The target is a DUF4254 domain-containing protein from Nocardia, with this sequence: MTAWSSPGRGEDLAWPGQDGLLAAIRGQHIGPHPIAGWAHELGILHTRLLDHPAGHETRSRRARVIQAIDRWLQPRLPSPHRAARAYPETGGVLVDRIAATQVRAWWLLMTYPADDTRVHGAWDQLAVLVDAYNDLVTGLDRRTYRLPTTPTLLASA

The starting binder is a nanobody (VHH) of 123 residues: EVQLVESGGGLVQPGGSLRLSCAASGFTFEYYSMSWVRQAPGKGLEWVATISLDGEFKDYVDSVQGRFTISRDNAKKSLYLQMNSLRAEDTAVYYCARTDAGFFFGGLDKAKRGQGTLVTVSS

The two are predicted to dock like this:
């Protein structure tokens, strides 16, 4: 078992921890959790998009990876309480934003001096997103958040 | 320990074909996107192709698009590169590598890769 599956649950639903997620995006220490594999792919896709922003196939694959994360999560999320707050984006979108921001932060660090405000800003944004990730995972586990569903009929919430 | 062993290189005439293979061990192959990279004599490493962990997405450097096909067999823990319509500029040592996000920021020289297999395209 990896850190991906260990914290407090012992079931299929363990989210990657923040360090595990960031390592997977870099292509390092990828564990068995499906989100780790998809996060790894998002890191690669965002790296390619820095060089080829109009890469239609790359953008299309990115969209499919986001959807794969969301489809995997949907049946595995605890039922939210009726007073649960709506999170504004899906789990797949949040993981995608973290991957994009991590890749951009590395690019900026390689492009500019470490004390450049653009470098600081990118790493600050990454920290904010990682905090949001931790809060979302906790809130989903406590059933105090609900995620948007895929675009389908609004027969249920 | 990660091990990647390339094979299938050789001497071939322009317009010819070769199929490269890579046997992987020491890690869970199907969890990783995989790439081929190459190094021409006296030059740095160049990315050639990447394949997603499920094999459903493939990407290529422009100079080989339409001529090379990357593939994988997760049951056999193997990566392949079918090279058609070979040109003299394809002459290089070809390496199988695990892909990571730093791959395109000058991290190719630090990629975990095999010993390589030499492809020579000469008339």
């Amino acid at each position: 078992m990896t850190a991906w599956s260990s914290p407090g649950r012992g079931e299929d639903l363990a989210w990657p921890g923040q360090d595990g997620l960031l390592a997977a995006i870099r292509g390092q220490h990828i564990g068995p959790h499906p989100i780790a594999g998809w996060a790894h792919e998002l890191g690669i896709l965002h790296t390619r998009l820095l060089d080829h922003p109009a890469g239609h196939e790359t953008r299309s694959r990115r969209a499919r990876v986001i959807q794969a994360i969301d489809r995997w999560l949907q049946p595995r999320l605890p039922s939210p309480h009726r007073a649960a707050r709506a999170y504004p984006e899906t789990g797949g979108v949040l993981v995608d934003r973290i991957a994009a921001t991590q890749v951009r932060a590395w690019w900026l660090l390689m492009t500019y001096p470490a004390d450049d405000t653009r470098v600081h800003g990118a790493w600050d944004q990454l920290a904010v997103l990682v905090d949001a990730y931790n809060d979302l995972v906790t809130g989903l586990d406590r059933r105090t958040y609900r995620l948007p569903t895929t675009p389908t009929l609004l027969a249920s919430a | 320990e990660v091990q990647l062993v390339e094979s299938g290189g050789g001497l071939v005439q322009p317009g010819g074909s070769l199929r490269l293979s890579c046997a992987a061990s020491g890690f869970t192959f199907e969890y990783y996107s995989m790439s081929w990279v190459r190094q021409a004599p006296g030059k740095g490493l160049e990315w050639v192709a990447t394949i997603s962990l499920d094999g459903e997405f493939k990407d290529y450097v422009d100079s080989v698009q339409g001529r090379f096909t990357i593939s994988r067999d997760n049951a056999k823990k193997s990566l392949y590169l079918q090279m058609n319509s070979l040109r003299a500029e394809d002459t290089a040592v070809y390496y199988c590598a695990r892909t990571d996000a730093g791959f395109f920021f000058g991290g190719l020289d630090k990629a975990k890769r095999g010993q390589g297999t030499l492809v020579t395209v000469s008339s």

Residues are numbered sequentially along each chain, without an antibody numbering scheme. The site is mostly helical, with a loop from Gly27 to His33 on one side. The target's helices present His40, Ile44, Leu45 and Thr47, along with the charged Glu41, Arg48, Glu57 and Arg61. In the starting design, the binder's CDR1 lies along the target loop, CDR2 faces the charged region, and CDR3 reaches Arg26, Ile44, Thr47 and Trp107.

All structures and outcomes here are computed rather than measured, so each statement about binding is a prediction drawn from a modelled interface. Each round makes one edit to the working design, the best variant so far, and is compared with it.

## Round 1: Phe104→Trp

Phe104 in the binder's CDR3 rests against the target's Thr47 and Arg48. With tryptophan in its place, predicted affinity falls, and the edit is dropped. The variant has no reliably modelled binding position, so its contacts are unknown. One possibility is that the double ring is too bulky for the space beside this helix.

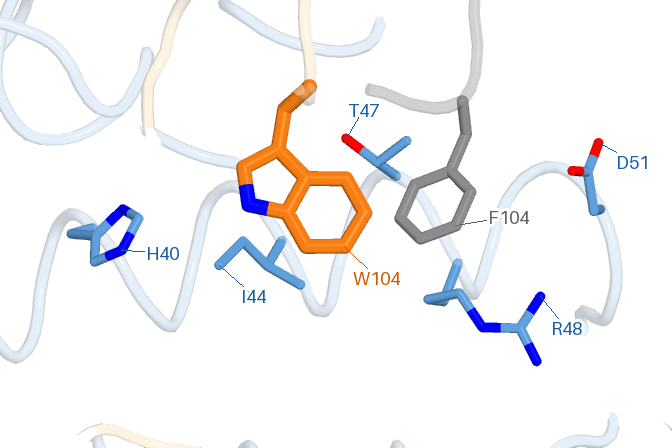
Phe104→Trp is overlaid on the earlier design's pose near target Thr47 and Arg48, with the old side chain gray, the new one orange and target residues blue. Dashes in these pictures mark polar contacts in a single prediction; the discussion ignores those that don't recur across predictions.

## Round 2: Asp54→Asn

Asp54 in CDR2 forms a salt bridge with the target's Arg61, and asparagine offers nearly the same shape without the charge. Predicted affinity falls, so aspartate stays. The new complex is too uncertain to interpret, but a neutral amide would be expected to attract arginine less than a carboxylate does.

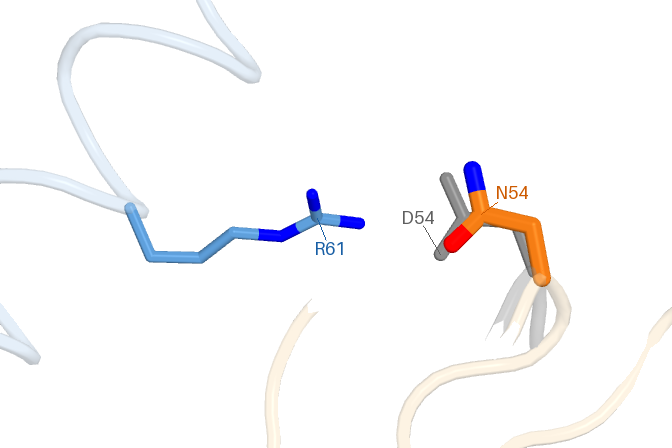
Asp54→Asn is overlaid on the earlier pose beside target Arg61.

## Round 3: Phe57→Gln

The binder's Phe57, also in CDR2, lies against the target's Leu45, Glu57, Thr58 and Arg61. Exchanging it for glutamine lowers predicted affinity, and the ring is retained. No dependable arrangement emerges for the variant. A flexible, polar side chain probably cannot replace the broad face that covers the leucine and the carbon portions of its neighbours.

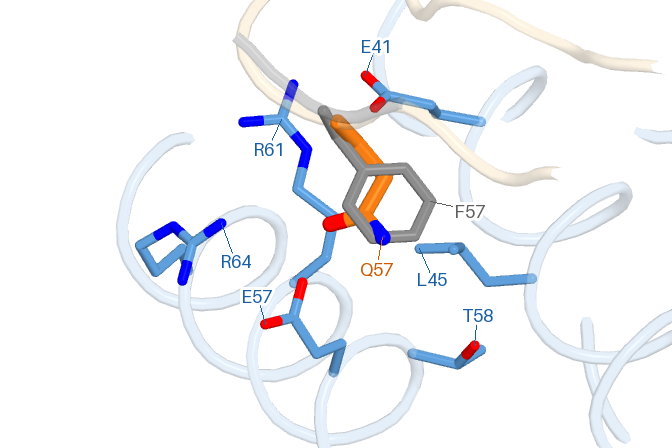
Phe57→Gln is superimposed on the earlier pose among target Leu45, Glu57, Thr58 and Arg61.

## Round 4: Tyr32→Thr

Tyr32 in CDR1 touches the target's Ile30 and hydrogen-bonds to its backbone. When the much smaller threonine replaces it, predicted affinity rises sharply, and this variant becomes the working design.

Thr32 still touches Ile30 but lacks the hydrogen bond. The neighbouring binder residue Tyr31 gains contacts with target His33 and Pro34, while binder Asp100 loses its contact with target Gly27. The smaller side chain may let CDR1 settle more comfortably along the target loop, a fit that could be worth more than the lost bond.

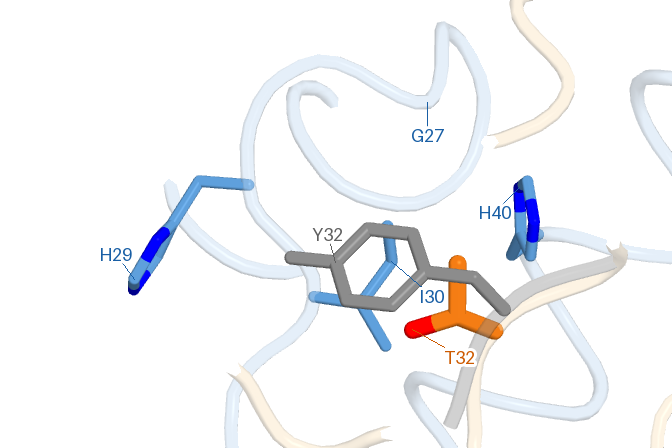
Tyr32→Thr is shown with target Gly27, His29, Ile30 and His40.

## Round 5: Tyr31→Thr

The same substitution is made at binder Tyr31, which now lies across the target's Pro32, His33 and Pro34. Predicted affinity is essentially unchanged, and the working design keeps tyrosine. Thr31 retains the Pro32 contact, gives up the other two and forms a hydrogen bond to the backbone of target Gly31. The new bond may roughly offset the lost packing.

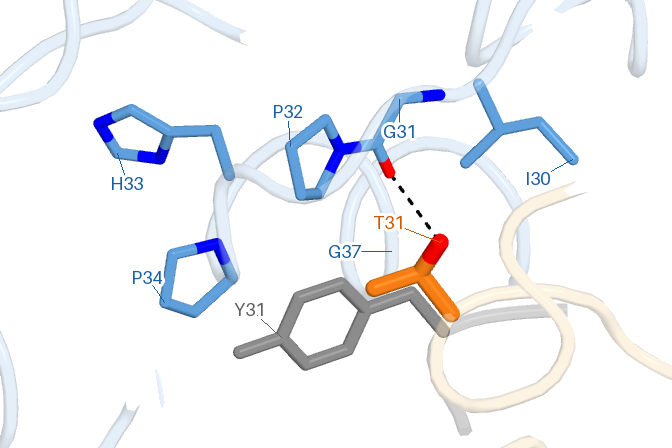
Tyr31→Thr is shown beside target Gly31, Pro32, His33 and Pro34.

## Round 6: Thr99→Val

Thr99 in CDR3 sits against the target's Ile44. Valine keeps its branched shape while exchanging the hydroxyl for a methyl group. The result is a steep fall in predicted affinity, and threonine remains.

The variant cannot be placed reliably, and the Ile44 contact does not explain the loss, since valine should suit a nonpolar partner. The hydroxyl may help shape CDR3, although this is conjecture.

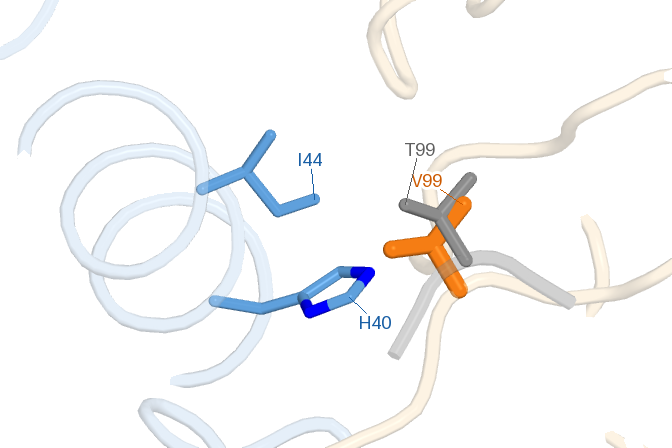
Thr99→Val is overlaid on the earlier pose near target His40 and Ile44.

## Round 7: Ser52→Arg

Ser52 in CDR2 makes only glancing contact with the target's Glu41 and Arg61. Arginine brings a long, positively charged side chain to this position. Predicted affinity falls sharply, and the edit is discarded. Without a trustworthy model of the complex, the cause is uncertain, but crowding or repulsion from Arg61 could outweigh any attraction to Glu41.

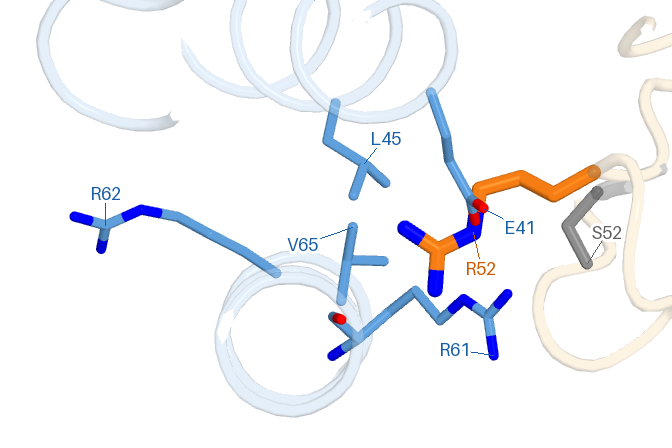
Ser52→Arg is superimposed on the earlier pose near target Glu41, Leu45 and Arg61.

## Round 8: Ser52→Asn

The same binder serine, just within reach of target Glu41 and Arg61, is changed to asparagine, which is neutral and only moderately larger. Predicted affinity again falls a long way, so Ser52 stays. This variant also lacks a well-defined binding position. Because charged and neutral replacements both fare badly, limited room is the simplest shared explanation.

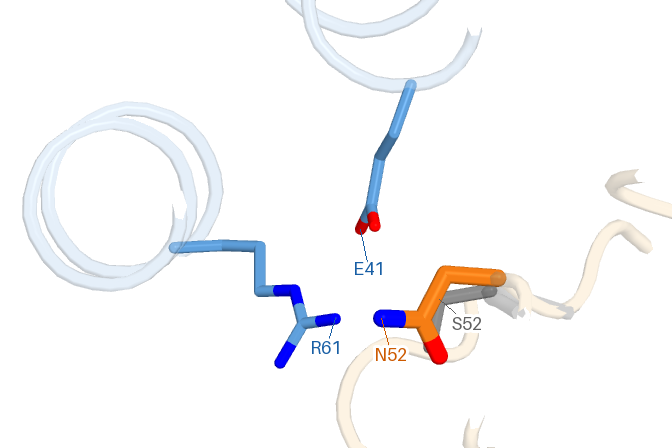
Ser52→Asn is overlaid on the earlier pose with target Glu41 and Arg61.

## Round 9: Asp59→Trp

Asp59 in CDR2 makes a salt bridge with the target's Arg48, which also touches the binder's framework residue Trp47. Placing tryptophan at position 59 causes a large fall in predicted affinity, and aspartate is kept. The variant's contacts cannot be assigned with confidence. The edit both removes a charge partner and adds considerable bulk, and either could be responsible.

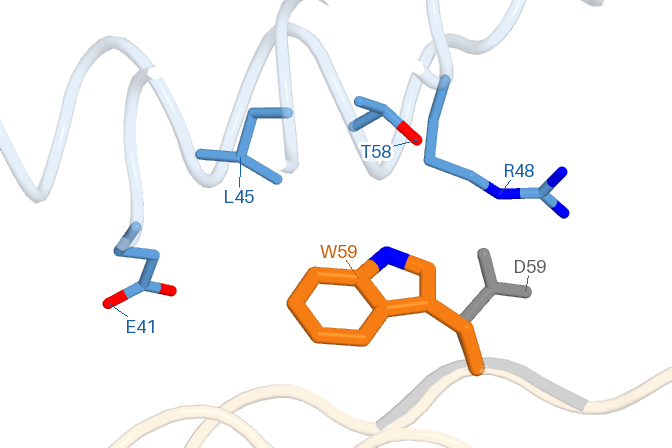
Asp59→Trp is laid over the earlier pose near target Leu45, Arg48 and Thr58.

## Round 10: Asp54→Ser

Binder Asp54, still paired with the target's Arg61, is shortened to serine. Predicted affinity falls far below that of the working design, which stays as it is. The modelled complex is unreliable, but the outcome suggests that a small hydroxyl cannot stand in for the salt bridge.

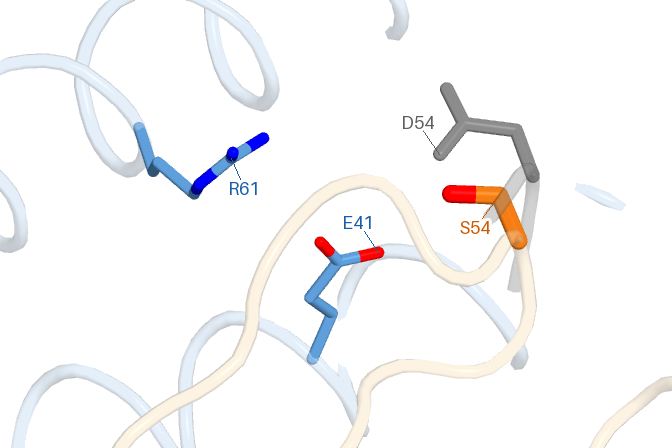
Asp54→Ser is shown with target Glu41 and Arg61.

## Round 11: Asp54→Thr

Threonine puts a branched, hydroxyl-bearing side chain in place of the same aspartate opposite target Arg61. A large fall in predicted affinity follows, and the edit is set aside. Here too the binder's placement is uncertain. Asparagine, serine and threonine differ in shape but all lack a negative charge, making charge the likeliest requirement at position 54.

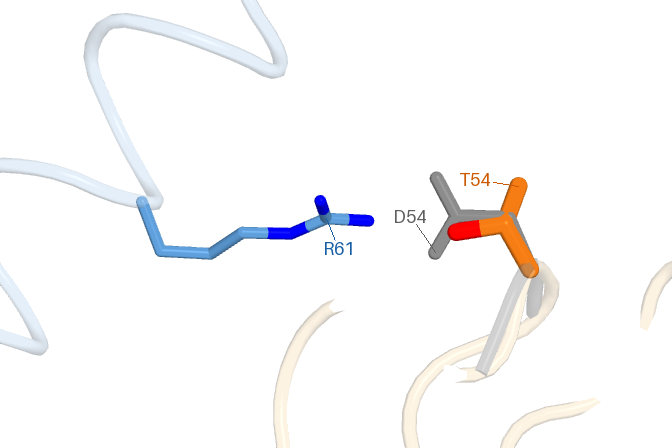
Asp54→Thr is overlaid on the earlier pose beside target Arg61.

## Round 12: Phe105→Leu

In the working design, Phe105 of CDR3 meets a largely nonpolar target patch made of Thr47, Leu50, Trp106, Trp107 and Met110. With leucine there, predicted affinity rises, and the edit is carried forward alongside Thr32.

Leu105 touches only Thr47 and Met110, so the contacts alone do not explain the gain. A smaller side chain that is still hydrophobic may fit the patch with less strain than a rigid ring.

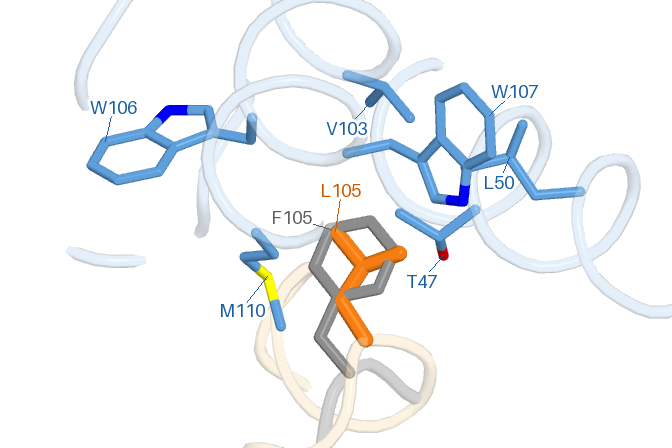
Phe105→Leu is shown among target Thr47, Leu50, Trp106, Trp107 and Met110.

## Round 13: Ala101→Met

Ala101 in CDR3 touches the target's Arg26, and their backbones share a hydrogen bond. Lengthening the side chain to methionine raises predicted affinity, and Met101 joins the working design.

Methionine preserves both interactions with Arg26 and also reaches target Thr47, Val103 and Trp106. Its flexible, nonpolar chain probably fills space that alanine leaves open. Elsewhere, binder Thr28 gains a hydrogen bond to the backbone of target Ile30, and binder Tyr31 and Asp100 pick up contacts with target Gly37 and Gly27, respectively. Binder Leu105 loses touch with target Met110. Some of the benefit may therefore come from a wider adjustment of the interface.

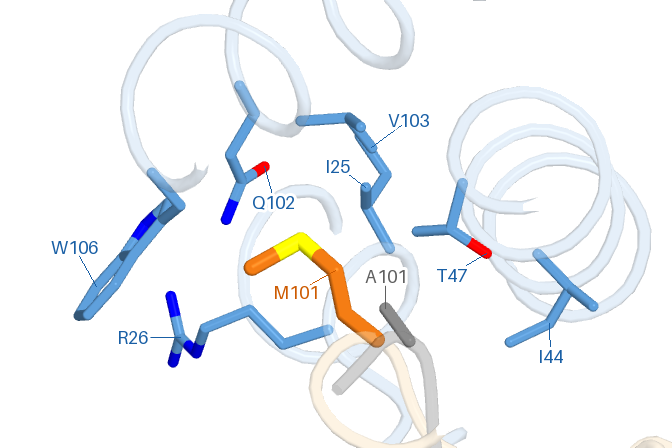
Ala101→Met is shown with target Arg26, Thr47, Val103 and Trp106.

## Round 14: Tyr31→Phe

Binder Tyr31 now contacts the target's Pro32, His33, Pro34 and Gly37, and phenylalanine removes only its hydroxyl. Predicted affinity holds about level, so tyrosine stays. Phe31 keeps all of these contacts except Pro34. Together with the threonine variant, this suggests that neither the tyrosine hydroxyl nor the ring is essential here.

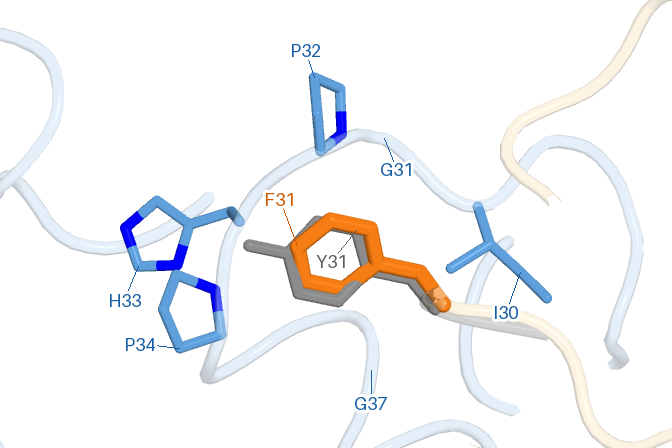
Tyr31→Phe is shown beside target Pro32, His33, Pro34 and Gly37.

## Round 15: Phe57→Glu

Glutamate replaces the binder's Phe57, whose ring lies against target Leu45, Glu57, Thr58 and Arg61. Predicted affinity falls steeply, and phenylalanine is retained. No convincing bound arrangement is found. Although an acid could in principle pair with Arg61, it could also repel the target's own Glu57. Since neutral glutamine fares poorly too, lost nonpolar packing is the likely common cause.

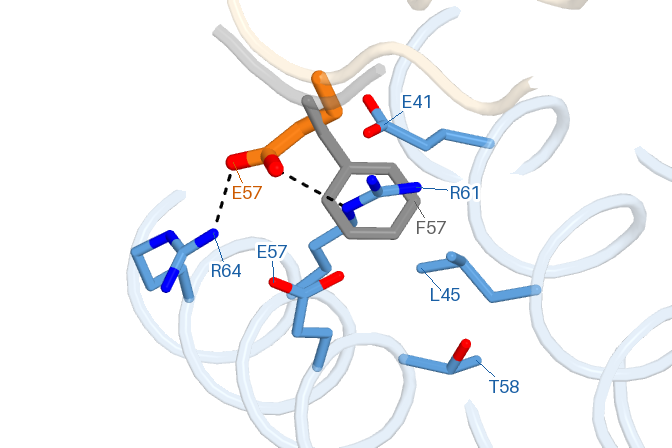
Binder Phe57→Glu is overlaid on the earlier pose among target Leu45, Glu57, Thr58 and Arg61.

## Round 16: Asp100→Ser

Asp100 in CDR3 rests against the target's Gly27. Changing it to serine leaves predicted affinity much the same, and the edit is not carried forward. Ser100 makes the same contact, which suggests that this aspartate's charge contributes little, in contrast to that of Asp54.

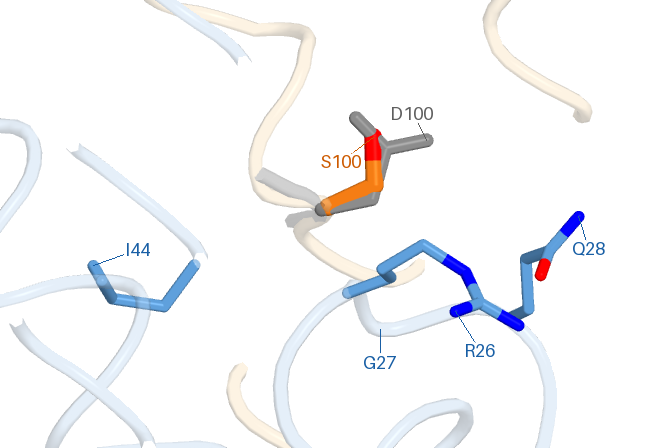
Asp100→Ser is shown with target Arg26, Gly27, Gln28 and Ile44.

## The resulting design

The best design in the series combines Tyr32→Thr, Phe105→Leu and Ala101→Met, and its predicted affinity is far above that of the start. Its interface is modelled with confidence, and its sequence is: EVQLVESGGGLVQPGGSLRLSCAASGFTFEYTSMSWVRQAPGKGLEWVATISLDGEFKDYVDSVQGRFTISRDNAKKSLYLQMNSLRAEDTAVYYCARTDMGFFLGGLDKAKRGQGTLVTVSS

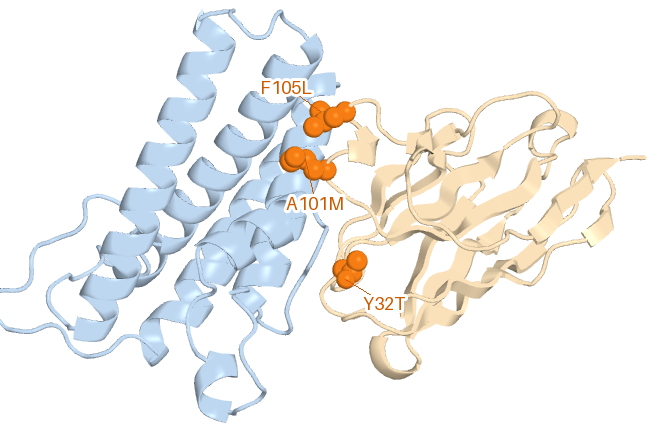
The whole final complex is shown with the target pale blue, the binder pale orange and the changed side chains Thr32, Met101 and Leu105 as orange spheres.

## What the predictions favor

Against the charged part of the site, the predictions favor acidic side chains at binder positions 54 and 59, paired with target Arg61 and Arg48, and a nonpolar ring at 57 against target Leu45. In CDR3, they favor threonine at 99 against target Ile44 and hydrophobic side chains of suitable size farther along. These are a long, flexible methionine at 101 reaching target Val103 and Trp106, phenylalanine at 104 against target Arg48, and leucine at 105, which in the final model touches target Thr47 and Trp106. Beside the target loop, compact threonine is preferred to tyrosine at binder position 32, while positions 31 and 100 tolerate the replacements tried.

The binder changes predicted to weaken binding are neutralizing Asp54, exchanging Asp59 for a bulky aromatic, making position 57 polar, enlarging Ser52 or Phe104, and replacing the hydroxyl of Thr99 with a methyl group.